Binder Design Against Bacterial Phosphoribosylglycineamide Synthetase

Target, phosphoribosylglycineamide synthetase: MKVLVIGNGGREHALAWKAAQSPLVETVFVAPGNAGTALEPALQNVAIGVTDIPALLDSHKMKRLI
Starting binder design: PEKILIIYASEEDSEEFRRTAKKMAKAFFKKYPNRKIVFIALVLKKNRAVRYDEGGKPKPSHTIKAPNIEEMVEKILEKANQ

The predicted pose of the binder on its target:
């Protein structure tokens, strides 16, 4: 499965990192992400958060997810 | 089509968090009606997650509890894979 983690807090990195370790998971995206998640090879940032839901859903990164 | 798991996470449970979760779940299901979408809202400070349906309504009977974030992720992934 593909996973999208959405949140502005501090623990989204740990959440996404743990999901990326699972054999059930093909790809993990983090929205909006941060500098730490950007450095993780297993994670991909979508630099759009909950403040703009239409933009998040229309992003080119979302097209790769869907 | 491949299954897509969406985890919307916040440290605190609040009315704004729940309102945003509802709005976001509805938007994902409306935008991608032919995809297998699992939408889960996770309150990190409470280690509690709940699945939202296509109408943006939480399903309390599908509440996931775990003692820590690692086990929470494992349980969420298992539930979504079913």
């Amino acid at each position: 499965m593909k996973v999208l983690v959405i949140g502005n807090g501090g623990r989204e990195h740990a959440l996404a990192w743990k999901a990326a370790q699972s054999p059930l998971v093909e790809t993990v995206f983090v929205a909006p992400g941060n500098a730490g998640t950007a450095l993780e090879p297993a994670l991909q940032n979508v630099a759009i958060g909950v403040t703009d839901i239409p933009a998040l859903l229309d992003s080119h990164k979302m097209k790769r997810l869907i | 089509p491949e299954k897509i798991l969406i985890i919307y996470a916040s440290e605190e449970d609040s009315e704004e968090f729940r309102r945003t979760a509802k709005k976001m779940a509805k938007a994902f299901f409306k935008k991608y009606p032919n995809r297998k979408i699992v939408f889960i809202a996770l309150v990190l400070k409470k280690n509690r997650a709940v699945r939202y349906d296509e109408g943006g309504k939480p399903k309390p009977s599908h509440t996931i509890k775990a003692p820590n974030i690692e086990e929470m992720v494992e349980k969420i992934l298992e539930k979504a894979n079913q």

Every structure, contact and outcome described here was computed by a structure prediction model, and none was measured in an assay.

1. The first variant carried two substitutions in the binder, Ile6Val and Arg35Trp. Ile6, on the first strand, met the target's Ile6. Arg35, in a loop, lay against the target's Ile66, and its side chain hydrogen-bonded to that residue's backbone. The modelled interface deteriorated, so the starting design remained the working design. Val6 still met the target's Ile6, while Trp35 kept contact with Ile66 but lost the hydrogen bond. A bulky, uncharged ring may suit this loop less well than a long, charged chain, although Ile6Val could also have contributed.

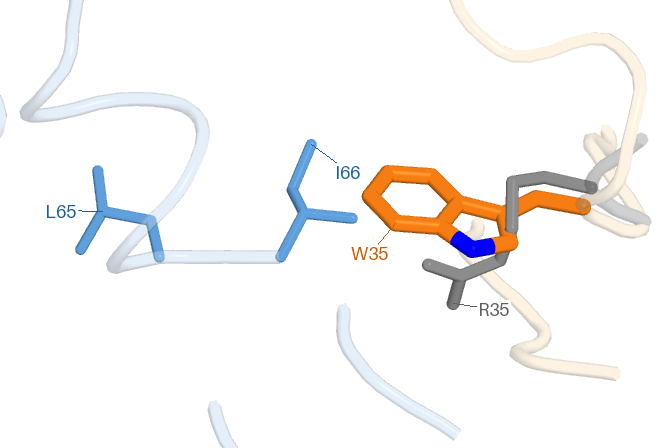
Close-up of Arg35Trp near target residues Leu65 and Ile66, with the old side chain in gray, the new one in orange and the target's residues in blue. Throughout, dashed lines are the polar contacts of just the one model drawn; the description keeps to bonds found in a majority of the models.

2. The next variant combined Leu5Val, Glu11Asp and Arg35Lys. Leu5, on the first strand, touched the target's Met1 and Val3 and shared backbone hydrogen bonds with Lys2 and Leu4. Glu11, in a loop, formed a salt bridge with the target's Arg11, and Arg35 made the Ile66 contacts described above. This variant was less likely to bind, by the model, and the working design was unchanged. Asp11 and Lys35 reproduced the contacts of the residues they replaced. Val5 kept only the backbone hydrogen bonds, so its shorter side chain, no longer reaching Met1 and Val3, is a reasonable suspect.

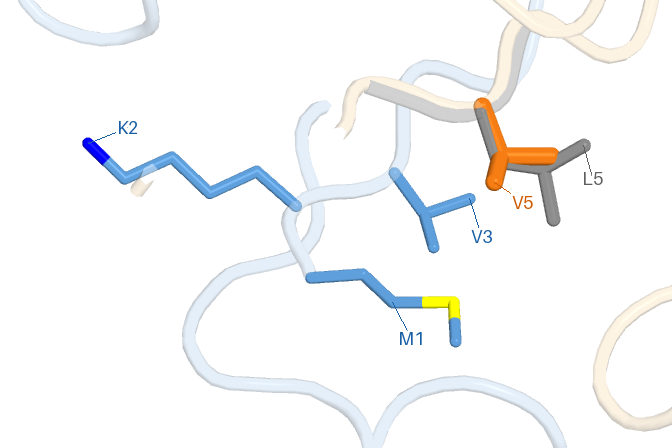
Close-up of Leu5Val with target residues Met1, Lys2 and Val3.

3. Two helix positions changed in this variant: Phe28Glu and Leu77Ile. Phe28, on the first helix, was surrounded by the target's Leu4, Ile6, Leu57 and Met62. Leu77, on the second helix, rested against the target's Val25. The substitutions were computed to be strongly unfavorable together, and neither was kept. Ile77 actually gained neighbors, touching Ala19, Leu24 and Val25, whereas Glu28 retained only a faint contact with Leu57. The likely reason is that a charged side chain replaced an aromatic one in a hydrophobic setting, but the pair was not tested separately.

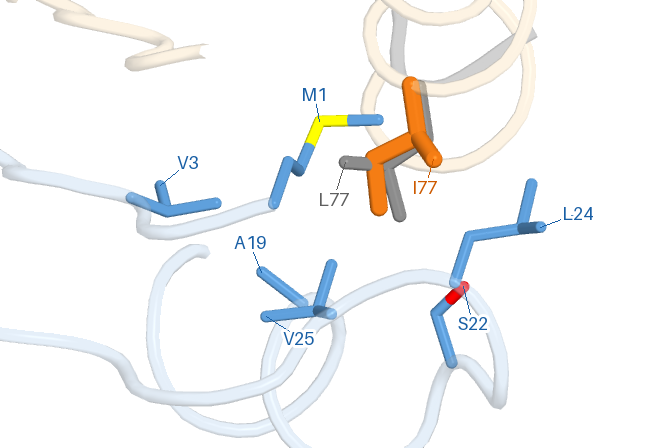
Close-up of Leu77Ile with target residues Met1, Val3, Ala19, Ser22, Leu24 and Val25.

4. Here the substitutions were Lys3Arg, Ile7Val and Ala27Ile. Lys3 paired with the target's Lys2 through backbone hydrogen bonds. Ile7 did the same with Leu4 and Ile6, and its side chain met the target's Leu15. Ala27, on the first helix, had only slight contact with Ile53 and Leu57. Binding was predicted to weaken, and the working design stood. Arg3 and Val7 kept the listed contacts of their predecessors, and Ile27 made fuller contact with Ile53 and Leu57. Elsewhere, the binder's Leu42 lost Leu15 and its Glu74 lost contact with Lys18. The contacts do not show which substitution was responsible.

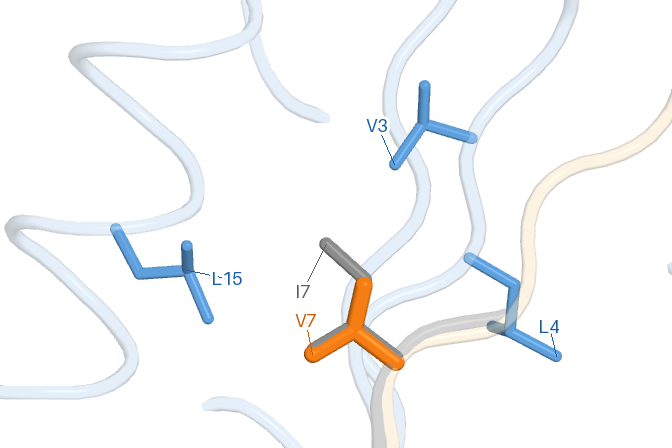
Close-up of Ile7Val with target residues Val3, Leu4 and Leu15.

5. This variant paired Arg35Lys with Leu44Ile. Arg35 was again the loop residue at the target's Ile66. Leu44, in another loop, touched the target's Arg11 and hydrogen-bonded to it through its own backbone. By the model, the variant was less likely to bind than the working design, which was retained. Lys35 and Ile44 still touched Ile66 and Arg11 respectively, but both hydrogen bonds had disappeared. Losing the two together is a plausible cost, though the model gives no separate verdict on either.

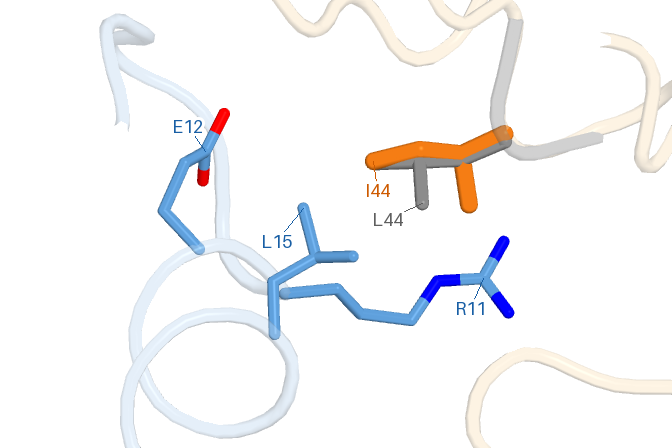
Close-up of Leu44Ile with target residues Arg11, Glu12 and Leu15.

6. Ile7Ala and Ile69Glu were made together. Both isoleucines, one on the first strand and one on the second helix, touched the target's Leu15, and Ile7 also held backbone hydrogen bonds with Leu4 and Ile6. The modelled interface became worse, and the substitutions were dropped. Ala7 kept the backbone pairing but not the side-chain contact, while Glu69 exchanged Leu15 for a salt bridge with Arg11. The new charge pair evidently did not compensate for everything else; a likely cost is the loss of two hydrophobic side chains from Leu15.

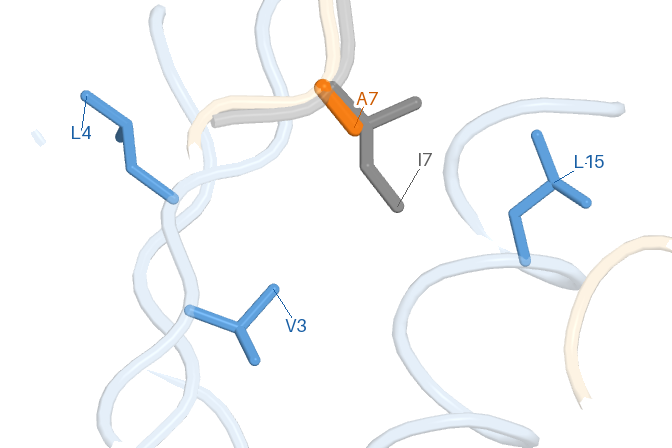
Close-up of Ile7Ala with target residues Val3, Leu4 and Leu15.

7. Three substitutions followed: Glu2Asn, Phe28Ser and Lys45Arg. Glu2, in a loop, touched the target's Lys2 but also lay near the like-charged Glu26. Phe28 occupied its hydrophobic site among Leu4, Ile6, Leu57 and Met62, and Lys45 was only marginally near Arg11. The combination was predicted to weaken binding, leaving the working design in place. Asn2 had no lasting contact with the target, Ser28 kept a trace of Leu57, and Arg45 was as marginal as the lysine. Serine is probably too small and too polar to replace the phenylalanine, though Glu2Asn may share the cost.

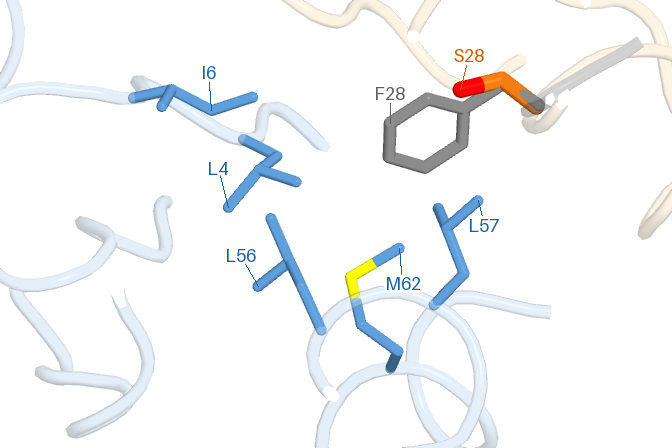
Close-up of Phe28Ser with target residues Leu4, Ile6, Leu56, Leu57 and Met62.

8. The next set was Met24Phe, Ile69Gln and Glu74Arg. Met24, on the first helix, touched the target's Ile6, Val50 and Ile53. On the second helix, Ile69 met Leu15, and Glu74 formed a salt bridge with Lys18. Together these changes were computed to be unfavorable, and none was carried forward. Phe24 kept its predecessor's contacts and added Leu56. Gln69 kept Leu15 and gained a side-chain hydrogen bond to the backbone of Arg11. Arg74, however, held no stable contact, and placing a positive charge where a negative one had faced Lys18 is the likeliest problem.

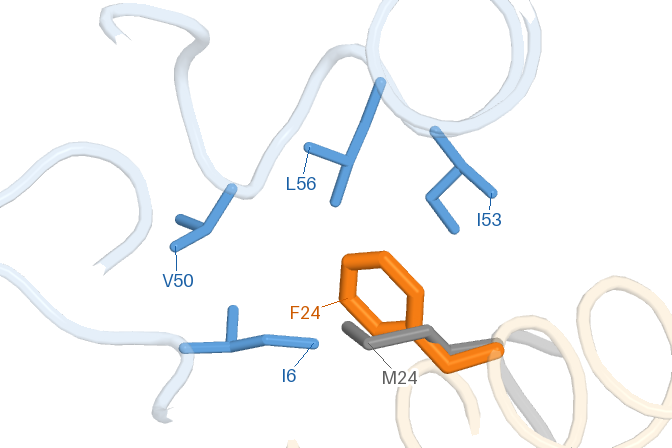
Close-up of Met24Phe with target residues Ile6, Val50, Ile53 and Leu56.

9. Ala9Met and Glu11Tyr came next. Ala9, at the end of the first strand, shared backbone hydrogen bonds with the target's Ile6, and Glu11 was the salt-bridge partner of Arg11. The model saw almost no difference from the working design, which was kept. Met9 preserved the backbone pairing and reached Arg11, Glu12 and Leu15, while Tyr11 made no consistent contact. The new contacts of the larger methionine may have offset the lost salt bridge, but the two effects cannot be separated.

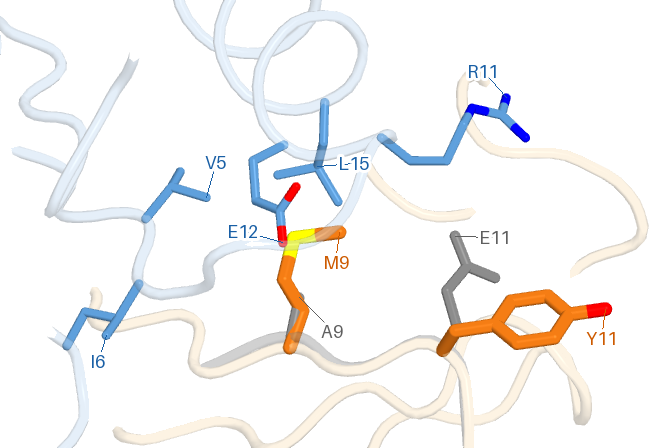
Close-up of Ala9Met and Glu11Tyr with target residues Val5, Ile6, Arg11, Glu12 and Leu15.

10. This variant contained Lys23Pro, Glu70Leu and Leu77Glu. Lys23, on the first helix, touched the target's Ile53. Glu70 and Leu77, both on the second helix, touched Lys18 and Val25. The modelled interface suffered, and the working design did not change. Pro23 lost its target contact, and Leu70 still touched Lys18, though without a charge to offer it. Glu77 moved to Met1 and a hydrogen bond with Ser22. Proline generally fits poorly within a helix, which is one possible reason among three simultaneous changes.

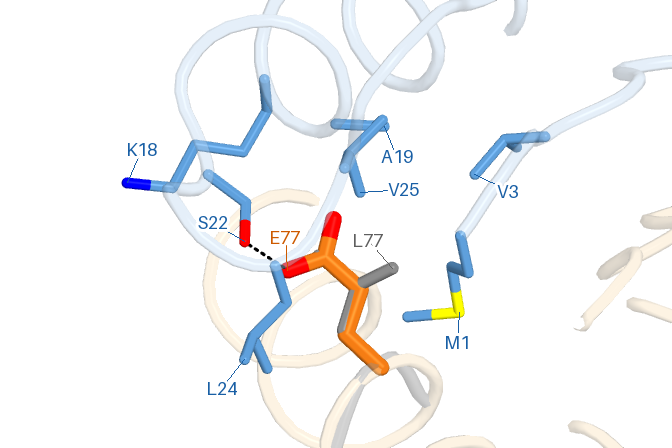
Close-up of Leu77Glu with target residues Met1, Val3, Lys18, Ala19, Ser22, Leu24 and Val25.

11. Ile7Val and Ala9Met were then combined. In the working design, Ile7 touched Leu15 and paired with Leu4 and Ile6 through its backbone, while Ala9 contributed backbone pairing with Ile6. The outcome was again about level, and neither substitution was adopted. Val7 retained every listed contact, and Met9 once more reached Arg11, Glu12 and Leu15. Meanwhile Leu42 lost Leu15, and Leu44 lost its backbone hydrogen bond to Arg11. These losses may have balanced the methionine's extra contacts.

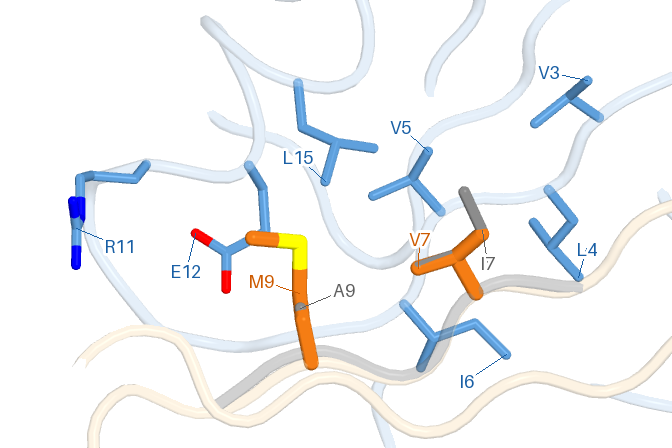
Close-up of Ile7Val and Ala9Met with target residues Val3, Leu4, Val5, Ile6, Arg11, Glu12 and Leu15.

12. The substitutions here were Glu11Trp and Leu77Ser. Glu11 supplied the salt bridge to the target's Arg11, and Leu77 the hydrophobic contact with Val25. This variant was predicted to weaken binding, so the working design continued unchanged. Trp11 still touched Arg11, but without the opposite charge. Ser77 made only faint contact with Met1, Ser22, Leu24 and Val25. Its small, polar side chain is a likely weakness on this hydrophobic patch, though the tryptophan may also have mattered.

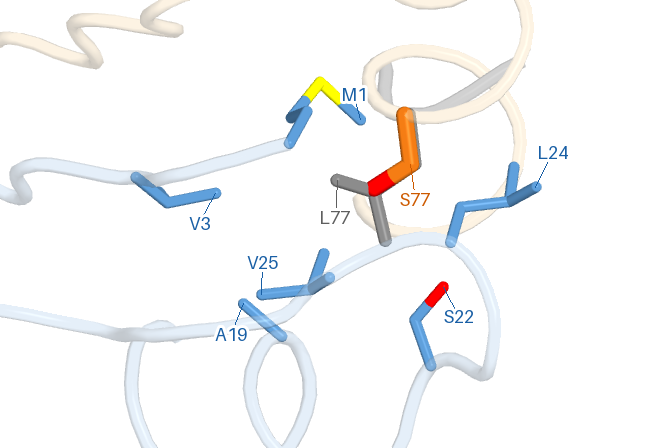
Close-up of Leu77Ser with target residues Met1, Val3, Ala19, Ser22, Leu24 and Val25.

13. Tyr8Met, Ala9Arg and Leu77Trp were introduced together. Tyr8, on the first strand, touched the target's Ile6 and Val50; Ala9 paired with Ile6 through its backbone; and Leu77 met Val25. By the model, the variant was much less likely to bind, and it was set aside. Met8 kept Ile6 but lost Val50. Arg9 gained Gly7, Gly9 and a salt bridge with Glu12, while Trp77 touched Met1, Val3, Ser22 and Val25. With so many contacts gained, the contact list does not account for so large a drop.

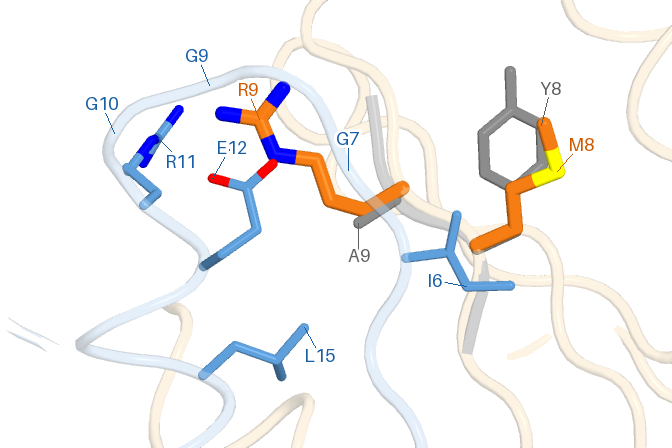
Close-up of Ala9Arg and Tyr8Met with target residues Ile6, Gly7, Gly9, Gly10, Arg11, Glu12 and Leu15.

14. This variant carried Ala27Gly, Arg35Lys and Val73Thr. Ala27 was only loosely in contact with Ile53 and Leu57, and Arg35 was the loop residue at Ile66. Val73, on the second helix, touched the target's Leu15, Lys18 and Ala19. The modelled interface improved, and all three substitutions entered the working design. Gly27 kept a slight contact with Leu57. Lys35 stayed against Ile66 without the side-chain hydrogen bond, and Thr73 touched the same three residues as the valine. Small gains appeared elsewhere, including contact between the binder's Lys3 and the target's Met1, but the contacts do not identify the source of the improvement.

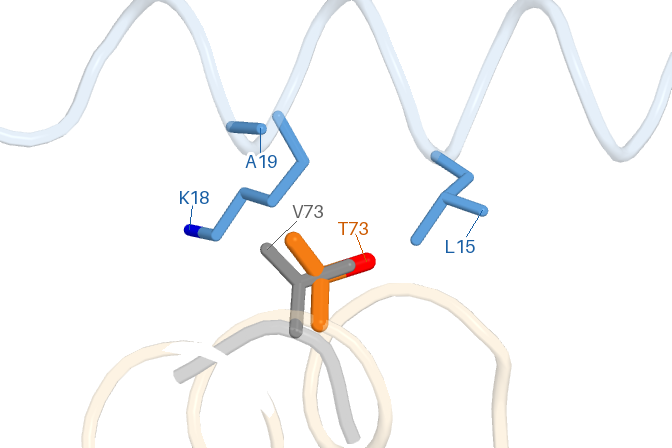
Close-up of Val73Thr with target residues Leu15, Lys18 and Ala19.

15. From this new working design, the next variant had Tyr8Leu, Arg51Pro and Thr73Val, the last restoring the original residue. Tyr8 now touched only the target's Ile6, Arg51 on the third strand had no settled contact, and Thr73 met Leu15, Lys18 and Ala19. The prediction hardly moved, and the working design was left as it was. Leu8 kept Ile6, Pro51 remained without a partner, and Val73 made the same contacts as the threonine. Valine and threonine are similar in size, which fits their apparent interchangeability here.

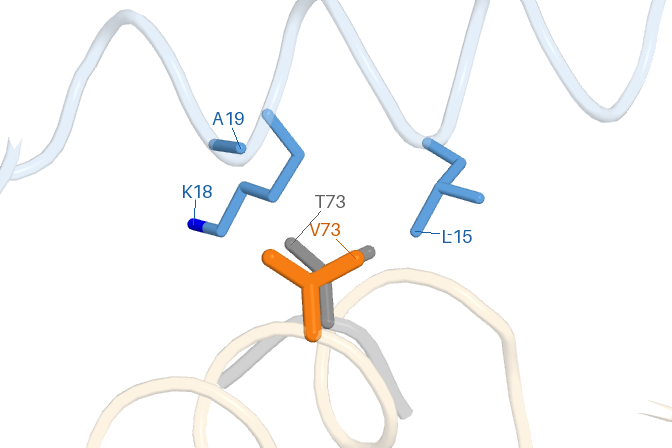
Close-up of Thr73Val with target residues Leu15, Lys18 and Ala19.

16. Lys31Arg and Met72Ile were tried next. Lys31, on the first helix, was in slight contact with the target's Leu57 and Ser59 in the working design, while Met72 on the second helix had no lasting target contact. The pair was computed to be favorable, and both substitutions were carried forward. Arg31 engaged Asp58 and formed a salt bridge with it; Ile72, like the methionine, did not contact the target. Opposite charges meeting at Asp58 offer the likeliest explanation, although an effect of Met72Ile within the binder cannot be excluded.

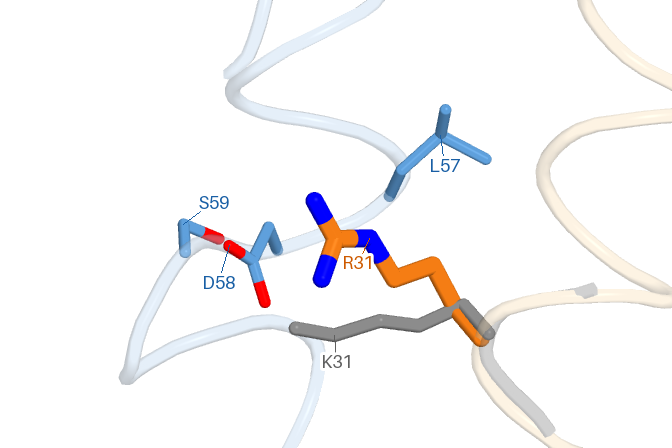
Close-up of Lys31Arg with target residues Leu57, Asp58 and Ser59.

17. The following variant combined Gly27Tyr, Arg31Lys and Glu70Trp. Gly27 had a slight contact with the target's Leu57, Arg31 held its salt bridge to Asp58, and Glu70 touched Lys18. Binding was predicted to weaken greatly, and the working design was retained. Tyr27 touched Ile53 and Leu57, and Trp70 touched Trp17 and Lys18, but Lys31 made only slight contact with Leu57 and Asp58. Loss of the charge pairing at Asp58 is a plausible contributor; the shares of the two bulky aromatic residues are unknown.

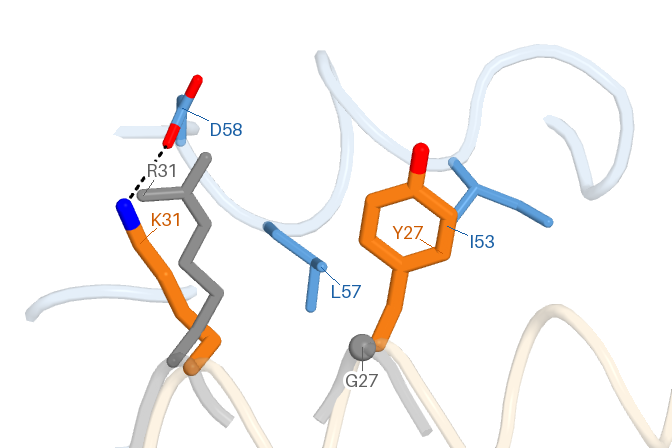
Close-up of Arg31Lys and Gly27Tyr with target residues Ile53, Leu57 and Asp58.

18. Phe28Leu and Leu44Lys formed another pair. Phe28 now touched the target's Leu4, Ile6, Leu56, Leu57 and Ile66. Leu44 touched Arg11 and Glu12, with its backbone hydrogen-bonded to Arg11. The modelled interface deteriorated sharply, and neither substitution was accepted. Lys44 kept those contacts and added a salt bridge with Glu12, but Leu28 retained only Leu57. The smaller, non-aromatic leucine probably filled the hydrophobic site poorly, although Leu44Lys may also have contributed.

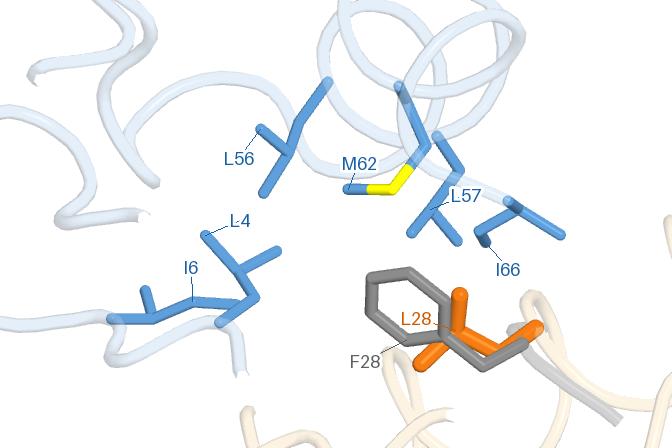
Close-up of Phe28Leu with target residues Leu4, Ile6, Leu56, Leu57, Met62 and Ile66.

The best design overall was therefore the one from variant 16. It differs from the start by Ala27Gly, Lys31Arg, Arg35Lys, Met72Ile and Val73Thr, and is predicted to be far better than the start.

Final binder design: PEKILIIYASEEDSEEFRRTAKKMAKGFFKRYPNKKIVFIALVLKKNRAVRYDEGGKPKPSHTIKAPNIEEITEKILEKANQ

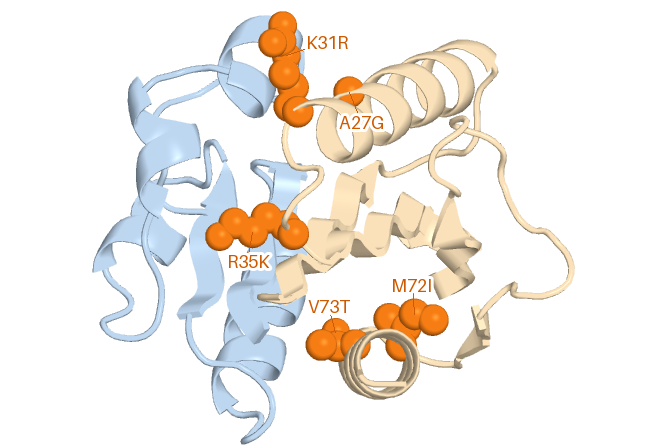
The whole final complex, with the target in pale blue, the binder in pale orange, and the side chains that differ from the start shown as orange spheres.

What this target wants from a binder

The predictions favor a first strand (binder residues 3 to 9) that pairs with the target's strand through its backbone, with hydrophobic side chains at positions 5 to 7. Shortening Leu5 or Ile7 cost contacts in variants that fared worse, although Ile7Val also appeared in one that broke even.

Position 28 carries the clearest lesson. Phenylalanine fills a hydrophobic site formed by the target's Leu4, Ile6, Leu56, Leu57 and Ile66, and glutamate, serine and leucine all appeared in losing variants. Each came with other changes, but the pattern favors a large aromatic residue.

Position 77 also seems to prefer leucine. Variants with isoleucine, glutamate, serine or tryptophan there all fared worse, and extra contacts did not rescue them; the companion substitutions leave the size of its own effect open.

Charge should match the target. The predictions favor arginine at position 31 facing Asp58, and support keeping glutamate at position 74 facing Lys18. Glutamate at position 11 can pair with Arg11, though one variant without it held level.

Some positions look more forgiving. Valine and threonine seem equivalent at position 73, and lysine is acceptable at position 35. Glycine is accepted at position 27, while isoleucine and tyrosine there appeared only in variants that lost ground. The main things to avoid are polar or undersized residues at the hydrophobic sites, a positive charge facing Lys18, and the assumption that more contacts always mean a better predicted binder.